Changes to a nanobody modelled against a PROP1-like PPR domain-containing protein

The target is a PROP1-like PPR domain-containing protein from fabids, possibly a single domain of it.

Target sequence: MAMASSANKKKPKNNQTPESQFSCNLNFYSKSKDLHSAISLYDTALSQSTRLNQHHFNTLLYLCSISLNDPSTKDLSLRYGFRVFDHMVSNGIKTQ

Starting nanobody, numbered sequentially along the chain: EVQLVESGGGLVQAGGSLRLSCVASGITGDLNAMAWYRQPPGNERDWVATIFIDRTRYADSVKGRFTVSRDNAKNTLYLQMNSLEPEDTATYYCWDFQHNIWGQGTLVTVSS

Folding the sequences together gives this model.
């Protein structure tokens, strides 16, 4: 079992939904401008079919767009920027 | 602070062309993360096109008819709309998704 080796984060609080937990973690990574952790969080949410809302998409797109200035993250930013945008559009999420 | 202003909308007959402009102010860099949306009367906003760095994407309903371009020297995003159809009638908005800022929109009306 390799599952325990990846669990360095706080335990989820009781009564949190996957969407609420995603929001908390994403907000933390957004404040630290940590693209790699945000992408890992996003990929995990995809594998678990976690529903994302417009705020989640805006935050991910923001992170991708500001990460273009660092050559070490530019290619990742481009790939995930379009992946996240296409996901947002395919979900039919409309701006309100 | 970024501000976006769309212009170039108006009344056009089916089959016609229009070019919309989205002028940005308060930018600290290039227009790298931009999209066009449209809101048909009585409906929600629909995605039209995206430009991210040098790559563009288009909604299926506009592919081959609409083209996004950018002039960074003028801080302006363009939407060239050709072969317009009545179903293209909408208020068109530009969206800067780096700053999460929307313009106020420009109305396009396509008559048959």
């Amino acid at each position: 079992m390799a599952m325990a080796s990846s669990a360095n984060k706080k335990k989820p609080k009781n009564n949190q939904t996957p969407e609420s937990q995603f929001s908390c973690n994403l907000n933390f990574y957004s404040k630290s401008k940590d693209l790699h952790s945000a992408i890992s969080l996003y990929d995990t949410a995809l594998s678990q079919s976690t529903r994302l809302n417009q705020h989640h998409f805006n935050t991910l797109l923001y992170l991708c767009s500001i990460s273009l200035n660092d050559p070490s993250t530019k290619d990742l930013s481009l790939r995930y920027g379009f992946r996240v945008f296409d996901h947002m559009v395919s979900n039919g999420i409309k701006t309100q | 602070e970024v501000q976006l202003v769309e212009s170039g909308g108006g009344l056009v007959q089916a089959g016609g062309s229009l070019r919309l402009s989205c002028v940005a102010s308060g930018i600290t860099g290039d227009l790298n993360a931009m999209a066009w949306y449209r809101q048909p009367p009585g409906n929600e906003r629909d995605w039209v096109a995206t430009i991210f760095i040098d790559r563009t994407r288009y909604a299926d309903s506009v592919k081959g008819r609409f083209t996004v371009s950018r002039d960074n020297a003028k801080n302006t995003l363009y939407l060239q709309m050709n072969s317009l159809e009545p179903e293209d009638t909408a208020t068109y908005y530009c969206w800067d998704f780096q700053h999460n800022i929307w313009g106020q929109g420009t109305l396009v009306t396509v008559s048959s």

All structures and binding outcomes here are computed predictions, not measurements.

The first mutant carries R55M in CDR2 and Q98V in CDR3, which together are predicted to make the binder hold the target much less tightly than the starting design. M55 keeps the contact R55 made with target F82, but has no charge. Q98 lay against target S65 and I66, whereas the shorter V98 only grazes target Y62 and S65. Binder R57 gains target F85, but binder A35 loses it and binder F52 leaves target C64 and L68, suggesting a looser fit overall.

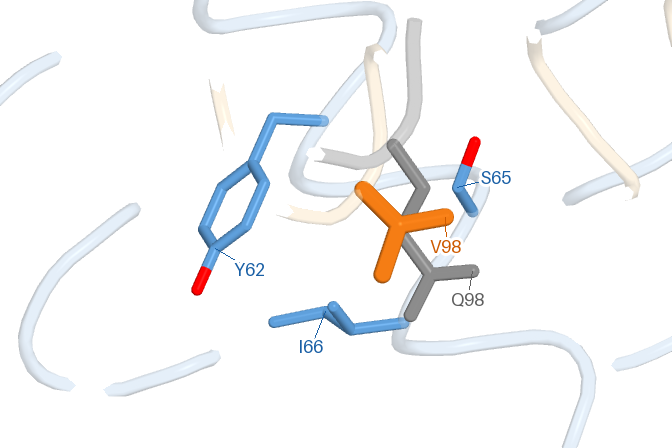
Q98V beside target Y62, S65 and I66, with the old side chain gray, the new one orange and target residues blue. In every panel, a dashed line is a polar contact in that particular model; only those that persist from model to model count as bonds in the text.

The mutant with I53L in CDR2 and Q98S in CDR3 is a stronger predicted binder than the starting design. L53 keeps the contacts of I53 with target L68 and L78 and adds target K74. Leucine branches farther from the backbone, which may help it reach the hydrocarbon part of that lysine. S98 only brushes target Y62 and S65, so position 53 is the likelier source of the gain, though neither change is tested alone. Both are carried forward in the best design so far.

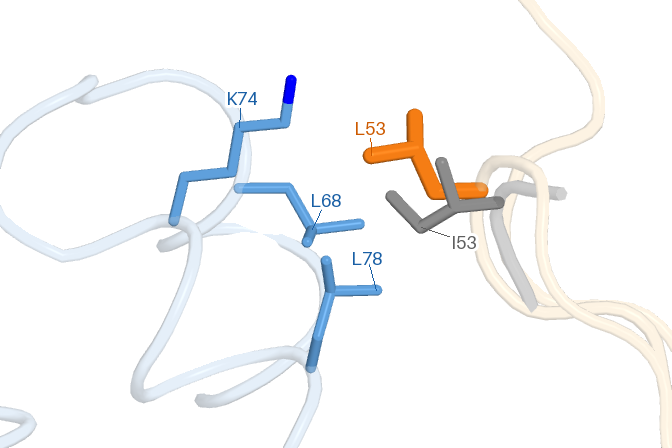
I53L with target L68, K74 and L78.

For F52K in CDR2 with F97M in CDR3, predicted binding is far lower, and the model cannot place the binder reliably. F52 had covered target C64, S65, L68, L78, G81 and F82, while F97 had rested on target L61 and F85. Removing both rings and bringing a charge to this mostly nonpolar surface probably undermines the centre of the interface.

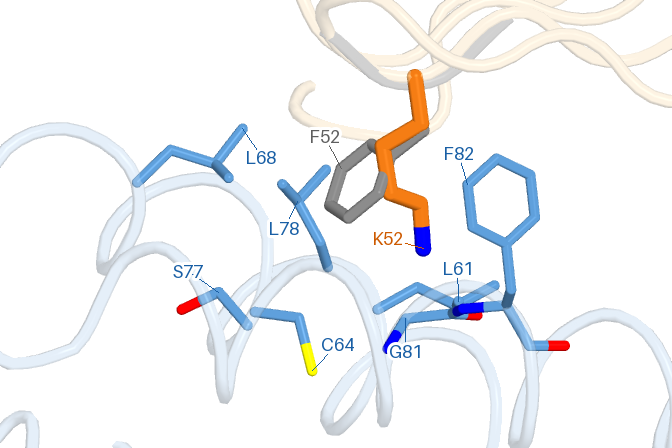
F52K laid onto the earlier design's pose, near target L61, C64, L68, L78, G81 and F82.

Combining T50V and R57N, both in CDR2, sharply lowers predicted affinity. V50 adds target F82 to the contact T50 made with target F85. R57, however, had lain along target F82 and formed a salt bridge with target D86, and the short, neutral N57 keeps only a faint touch on that ring. Binder F52 also loses target C64 and S65, and binder W95 loses target F85. The missing arginine is the more plausible cause.

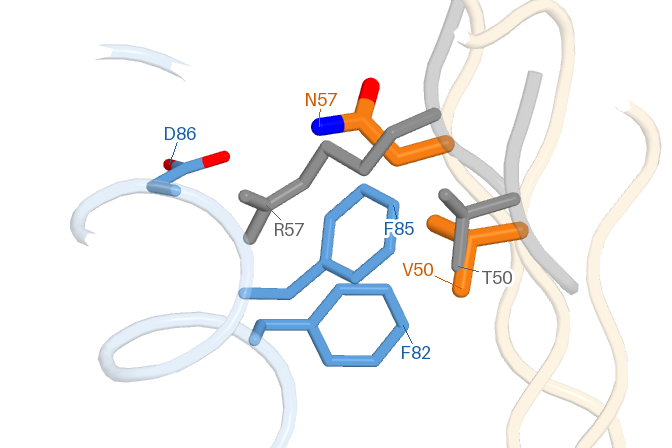
T50V and R57N with target F82, F85 and D86.

Together, T50S and L53G are predicted to make the binder grip much less tightly. S50 lacks threonine's methyl group and hardly reaches target F85. G53 loses target K74 and only skims target L68 and L78. The binder's framework residues Y37 and W47 lose target F85 and V89, respectively. New contacts, from binder N32 to target L68, binder S98 to target Y62 and the backbone of binder F97 to target N58 through a hydrogen bond, apparently cannot replace the lost nonpolar packing.

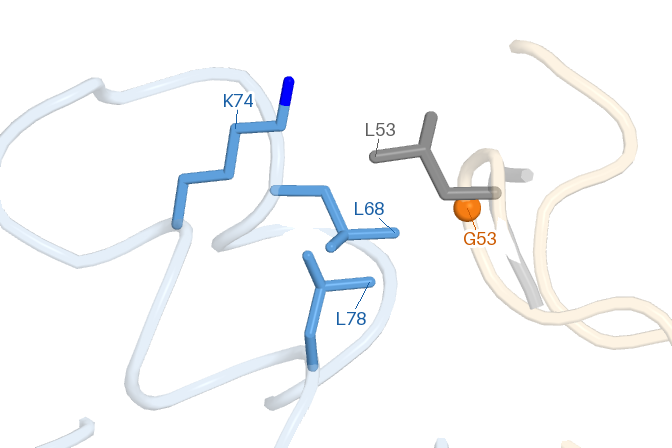
L53G with target L68, K74 and L78.

The mutant with T50V and S98K is a stronger predicted binder than the best design so far. Valine replaces threonine's hydroxyl with a methyl group and meets both target F82 and F85, a suitable match for aromatic rings. The long K98 reaches target I66, which S98 did not. Binder A33 gains target S65, while binder F52 gives up target C64, S65 and L68. Both changes are carried forward, and the result points to R57N as the liability in the earlier T50V mutant.

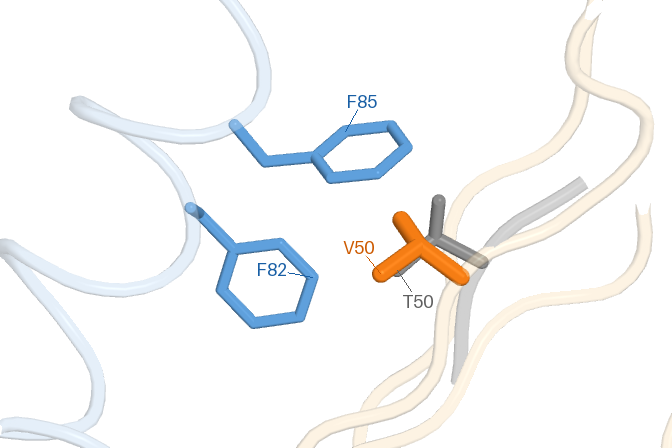
T50V with target F82 and F85.

For N32S in CDR1 with F52N, predicted binding is far lower than for the new best design, and no dependable binding arrangement emerges. N32 had formed a hydrogen bond with target N69, and F52 had lain against target G81 and F82. Serine may be too short for that bond, and a small polar amide is probably a poor cover for the surface beside a glycine.

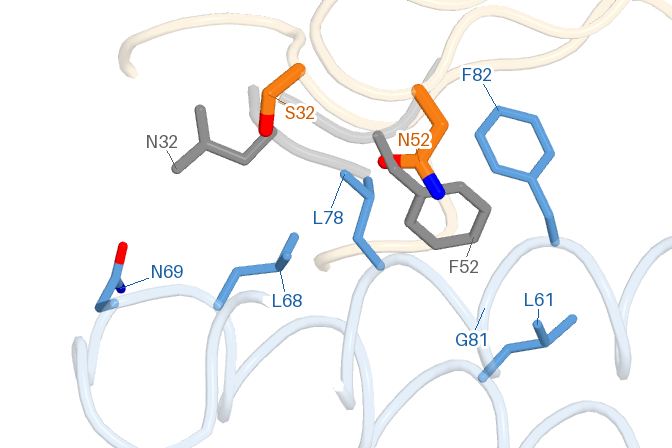
F52N and N32S with target L61, L68, N69, L78, G81 and F82.

Introducing V50R and F97L greatly reduces predicted affinity. The binder shifts on the target: R50 keeps target F82 and forms a salt bridge with target D86, but loses target F85. L97 moves from the phenylalanine's site at target L61 and F85 to target L68, L78 and G81. Binder A35 and W47 also leave target F85, and binder A33 leaves target S65. A long, charged side chain probably does not fit where valine sat, even with a new salt bridge.

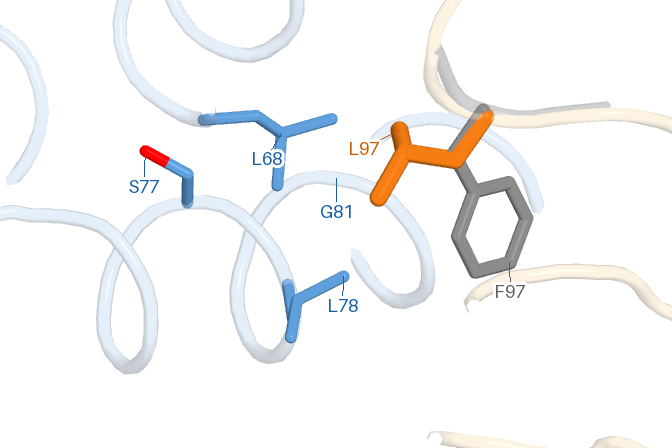
F97L with target L68, S77, L78 and G81, the old binder laid onto the new pose.

L53G and R55K together are expected to make the binder hold much less tightly. G53 again loses target K74 and scarcely meets target L68 and L78, while K55 preserves both the positive charge and the contact with target F82. Binder F52 regains target C64, S65 and L68 without rescuing the mutant. The absent leucine side chain is the more evident defect.

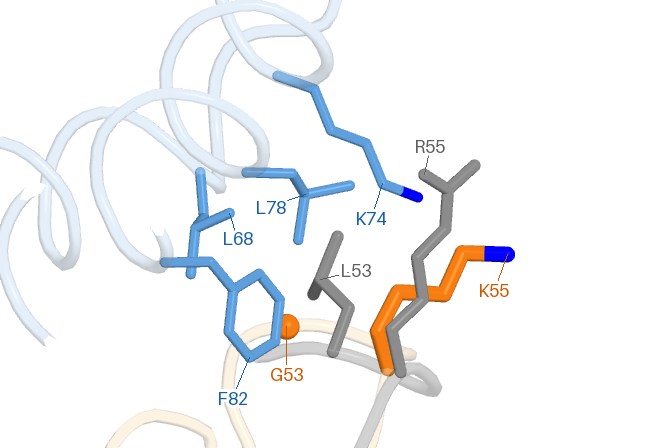
L53G and R55K with target L68, K74, L78 and F82.

The mutant with A33T in CDR1 and R57N is a far weaker predicted binder than the best design so far, and its position on the target is uncertain. A33 had sat against target S65, where a branched threonine may be crowded. N57 again lacks the charge that paired with target D86, consistent with a need for arginine here.

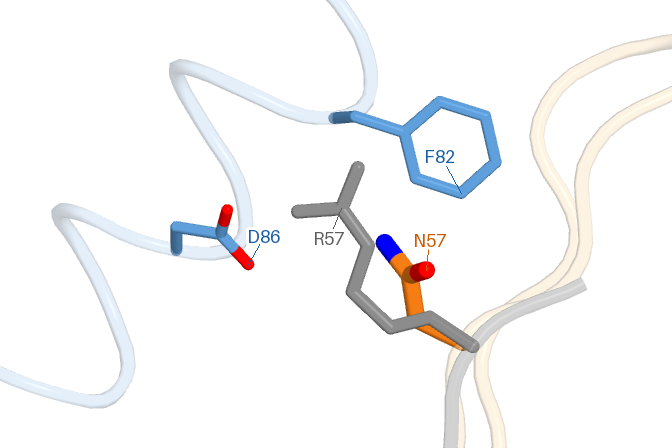
R57N laid onto the earlier design's pose, near target F82 and D86.

For L53I with F97L, predicted binding is lower. I53 retains target L68 and K74 but loses target L78. L97 still meets target L61 and F85, though binder W95 loses target L61 and binder K98 gains target S65. Both changes preserve nonpolar character, so the cost probably reflects shape. Isoleucine can evidently reach target K74, but only leucine has spanned it together with both target leucines.

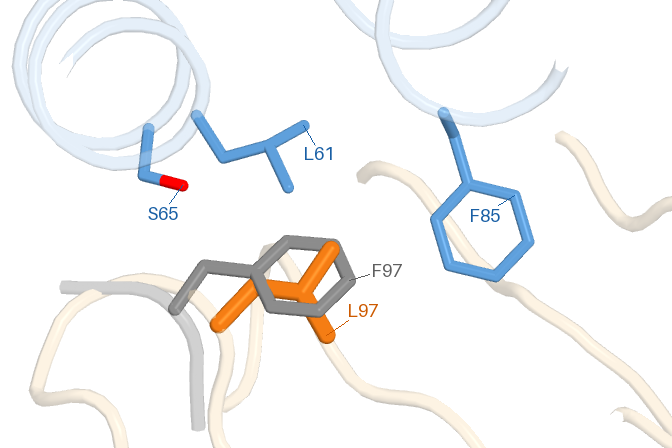
F97L with target L61, S65 and F85.

Pairing F97L with N100T in CDR3 lowers predicted affinity by a large margin. L97 keeps target L61 and F85, and T100 settles against target N58, which N100 only grazed. These contacts do not explain the drop, although the recurring losses with F97L suggest that an aromatic ring suits this site better.

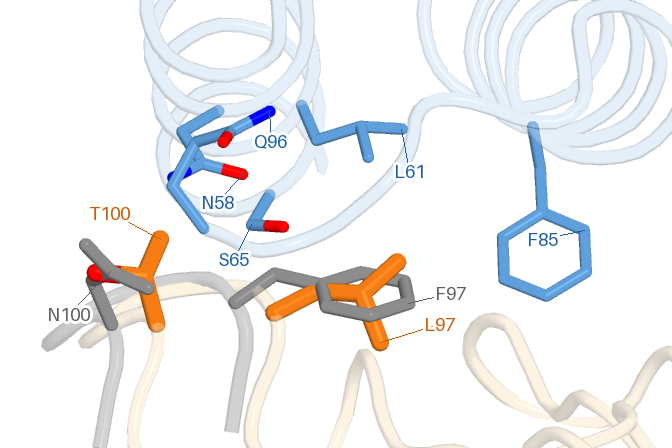
F97L and N100T with target N58, L61, S65, F85 and Q96.

With L53V and K98Q, the binder is predicted to attach much less tightly. The shorter V53 keeps target L68 and L78 but falls short of target K74. Q98 meets target I66 as lysine did, without the charge. Reduced reach at position 53 may contribute, but so small a difference in contacts does not fully account for the loss.

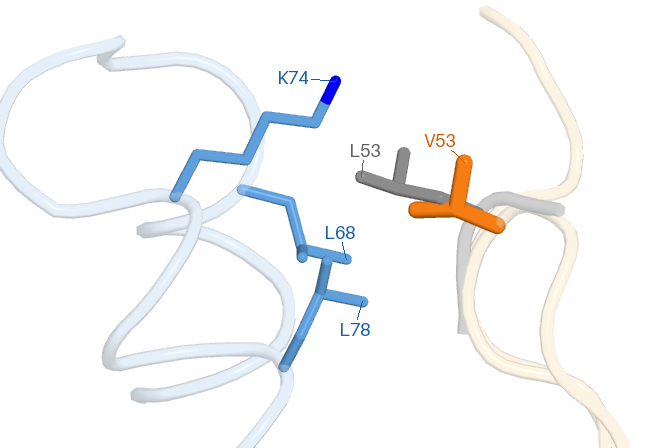
L53V with target L68, K74 and L78.

The mutant with N32V and W95I, the latter in CDR3, is a weaker predicted binder than the best design so far. V32 trades the hydrogen bond with target N69 for nonpolar contact with target L68, which binder F52 also regains. W95 had reached target L61 and M88, but the smaller I95 makes no consistent contact, and binder A35 loses target F85. Either the lost bond or the lost ring could be responsible.

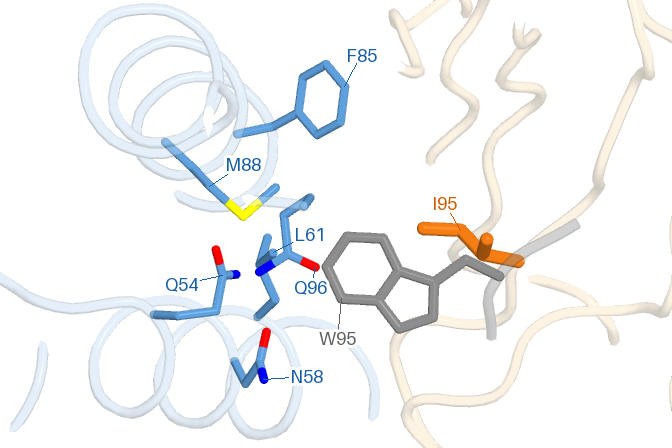
W95I with target Q54, N58, L61, F85, M88 and Q96.

For A35L in CDR1 with F52K, predicted binding is far lower. The binder adopts another orientation, in which L35 touches target L61 as well as F85. K52 leaves the phenylalanine's site at target G81 and F82 for target F85, D86 and V89, forming a salt bridge with D86. The original fit probably cannot accommodate the added bulk, the charge, or both.

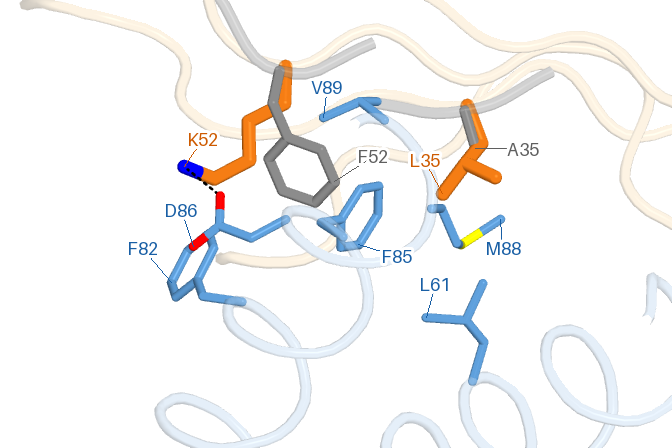
F52K and A35L with target L61, F82, F85, D86, M88 and V89, the old binder laid onto the new pose.

Making R55V and R57F together greatly lowers predicted affinity and leaves no reliable placement. Both arginines had flanked target F82, and R57 had paired with target D86. Nonpolar replacements might seem to suit the ring, but neither can complement the neighbouring acid.

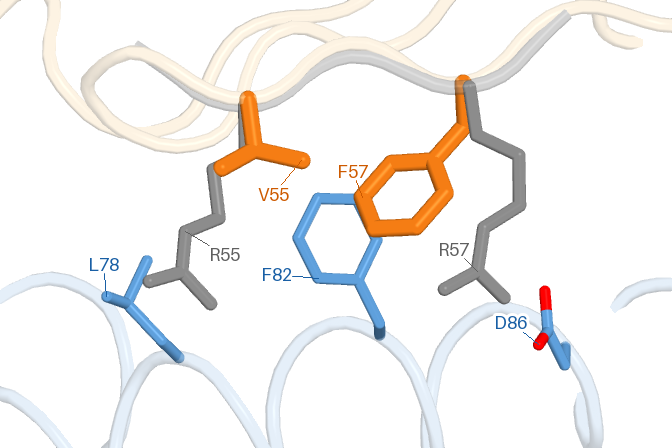
R57F and R55V laid onto the earlier design's pose, near target L78, F82 and D86.

N32D and R57L are together predicted to make the binder hold far less tightly, again without a trustworthy model of the complex. D32 introduces a negative charge where asparagine bonded to target N69. L57 cannot form the salt bridge with target D86, a plausible weakness shared by every replacement tried at this position.

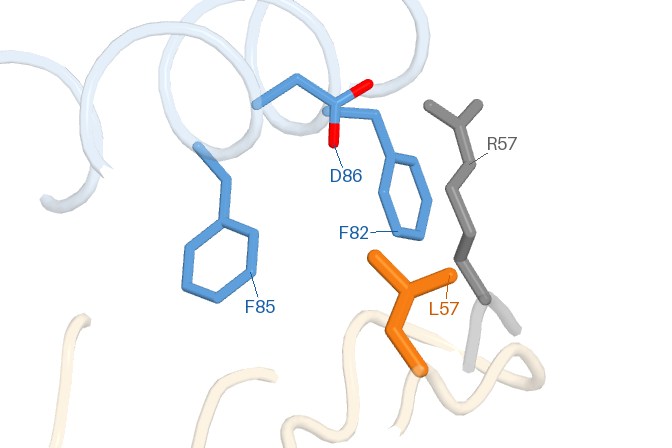
R57L with target F82, F85 and D86.

The mutant with F52L and K98E is comparable in predicted binding to the best design so far. L52 keeps target G81 and F82 and adds target L78, while E98 meets target I66 despite the reversed charge. Unless the two effects cancel, position 52 needs nonpolar bulk more than aromaticity, and position 98 does not need a positive charge. Neither change is carried forward.

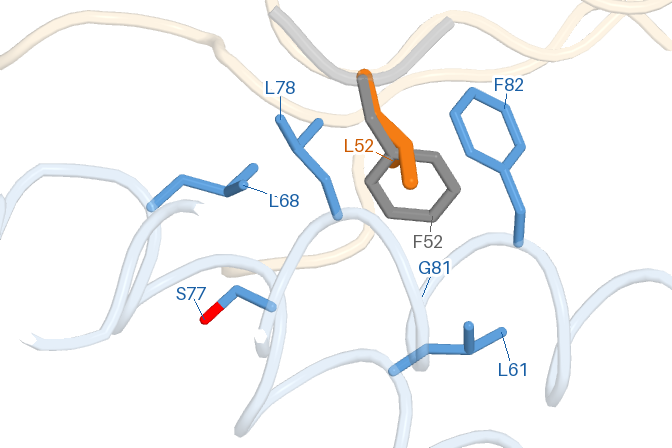
F52L with target L61, L68, S77, L78, G81 and F82.

For L53K with F97S, predicted binding is far lower, and the model finds no convincing arrangement. Lysine brings a positive charge to the site leucine filled among target L68, K74 and L78, where it may repel K74. Serine removes the ring that covered target L61 and F85. Both changes probably strip away useful nonpolar contact.

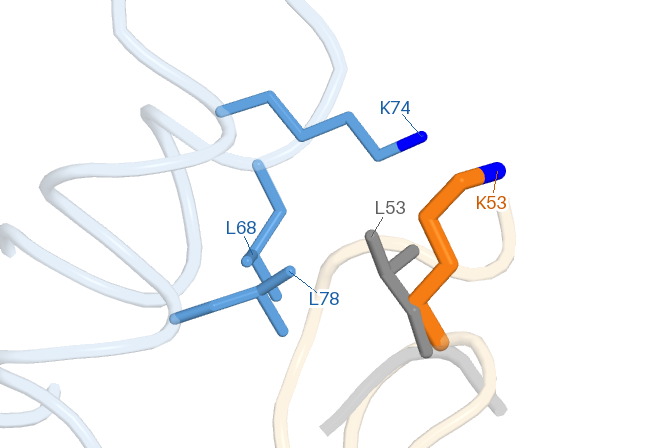
L53K laid onto the earlier design's pose, near target L68, K74 and L78.

The best design overall carries T50V, I53L and Q98K. Its predicted binding is far better than that of the starting design, and its interface is modelled with confidence.

Final sequence: EVQLVESGGGLVQAGGSLRLSCVASGITGDLNAMAWYRQPPGNERDWVAVIFLDRTRYADSVKGRFTVSRDNAKNTLYLQMNSLEPEDTATYYCWDFKHNIWGQGTLVTVSS

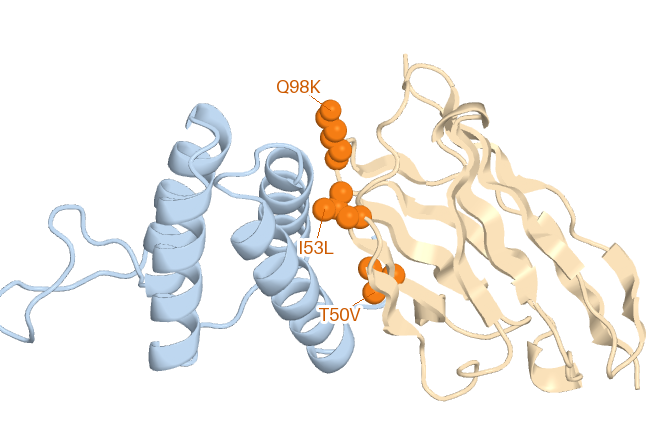
The final complex, with the target pale blue, the binder pale orange and side chains that differ from the start as orange spheres.

The predictions favor a binder that covers this target's nonpolar helical surface with closely fitting side chains. Target F85 is central, surrounded by binder A35, Y37, W47, V50 and F97. The preferred binder residues are valine at 50 for target F82 and F85, phenylalanine or possibly leucine at 52 for target G81 and F82, and leucine at 53 for target L68, K74 and L78. Aromatic rings at binder 95 and 97 cover target L61, with W95 extending to target M88.

Around this core, the predictions favor keeping binder R57 for target D86 and F82, R55 beside target F82, and N32 for target N69. A long side chain at binder 98 reaches target I66, apparently with either charge. They disfavor charged or small polar residues at binder 50, 52, 53 and 97, a shortened side chain at 53, added bulk at 33 or 35, and any of the tested replacements for R57. Because every mutant combines two changes, these preferences remain inferences from paired results.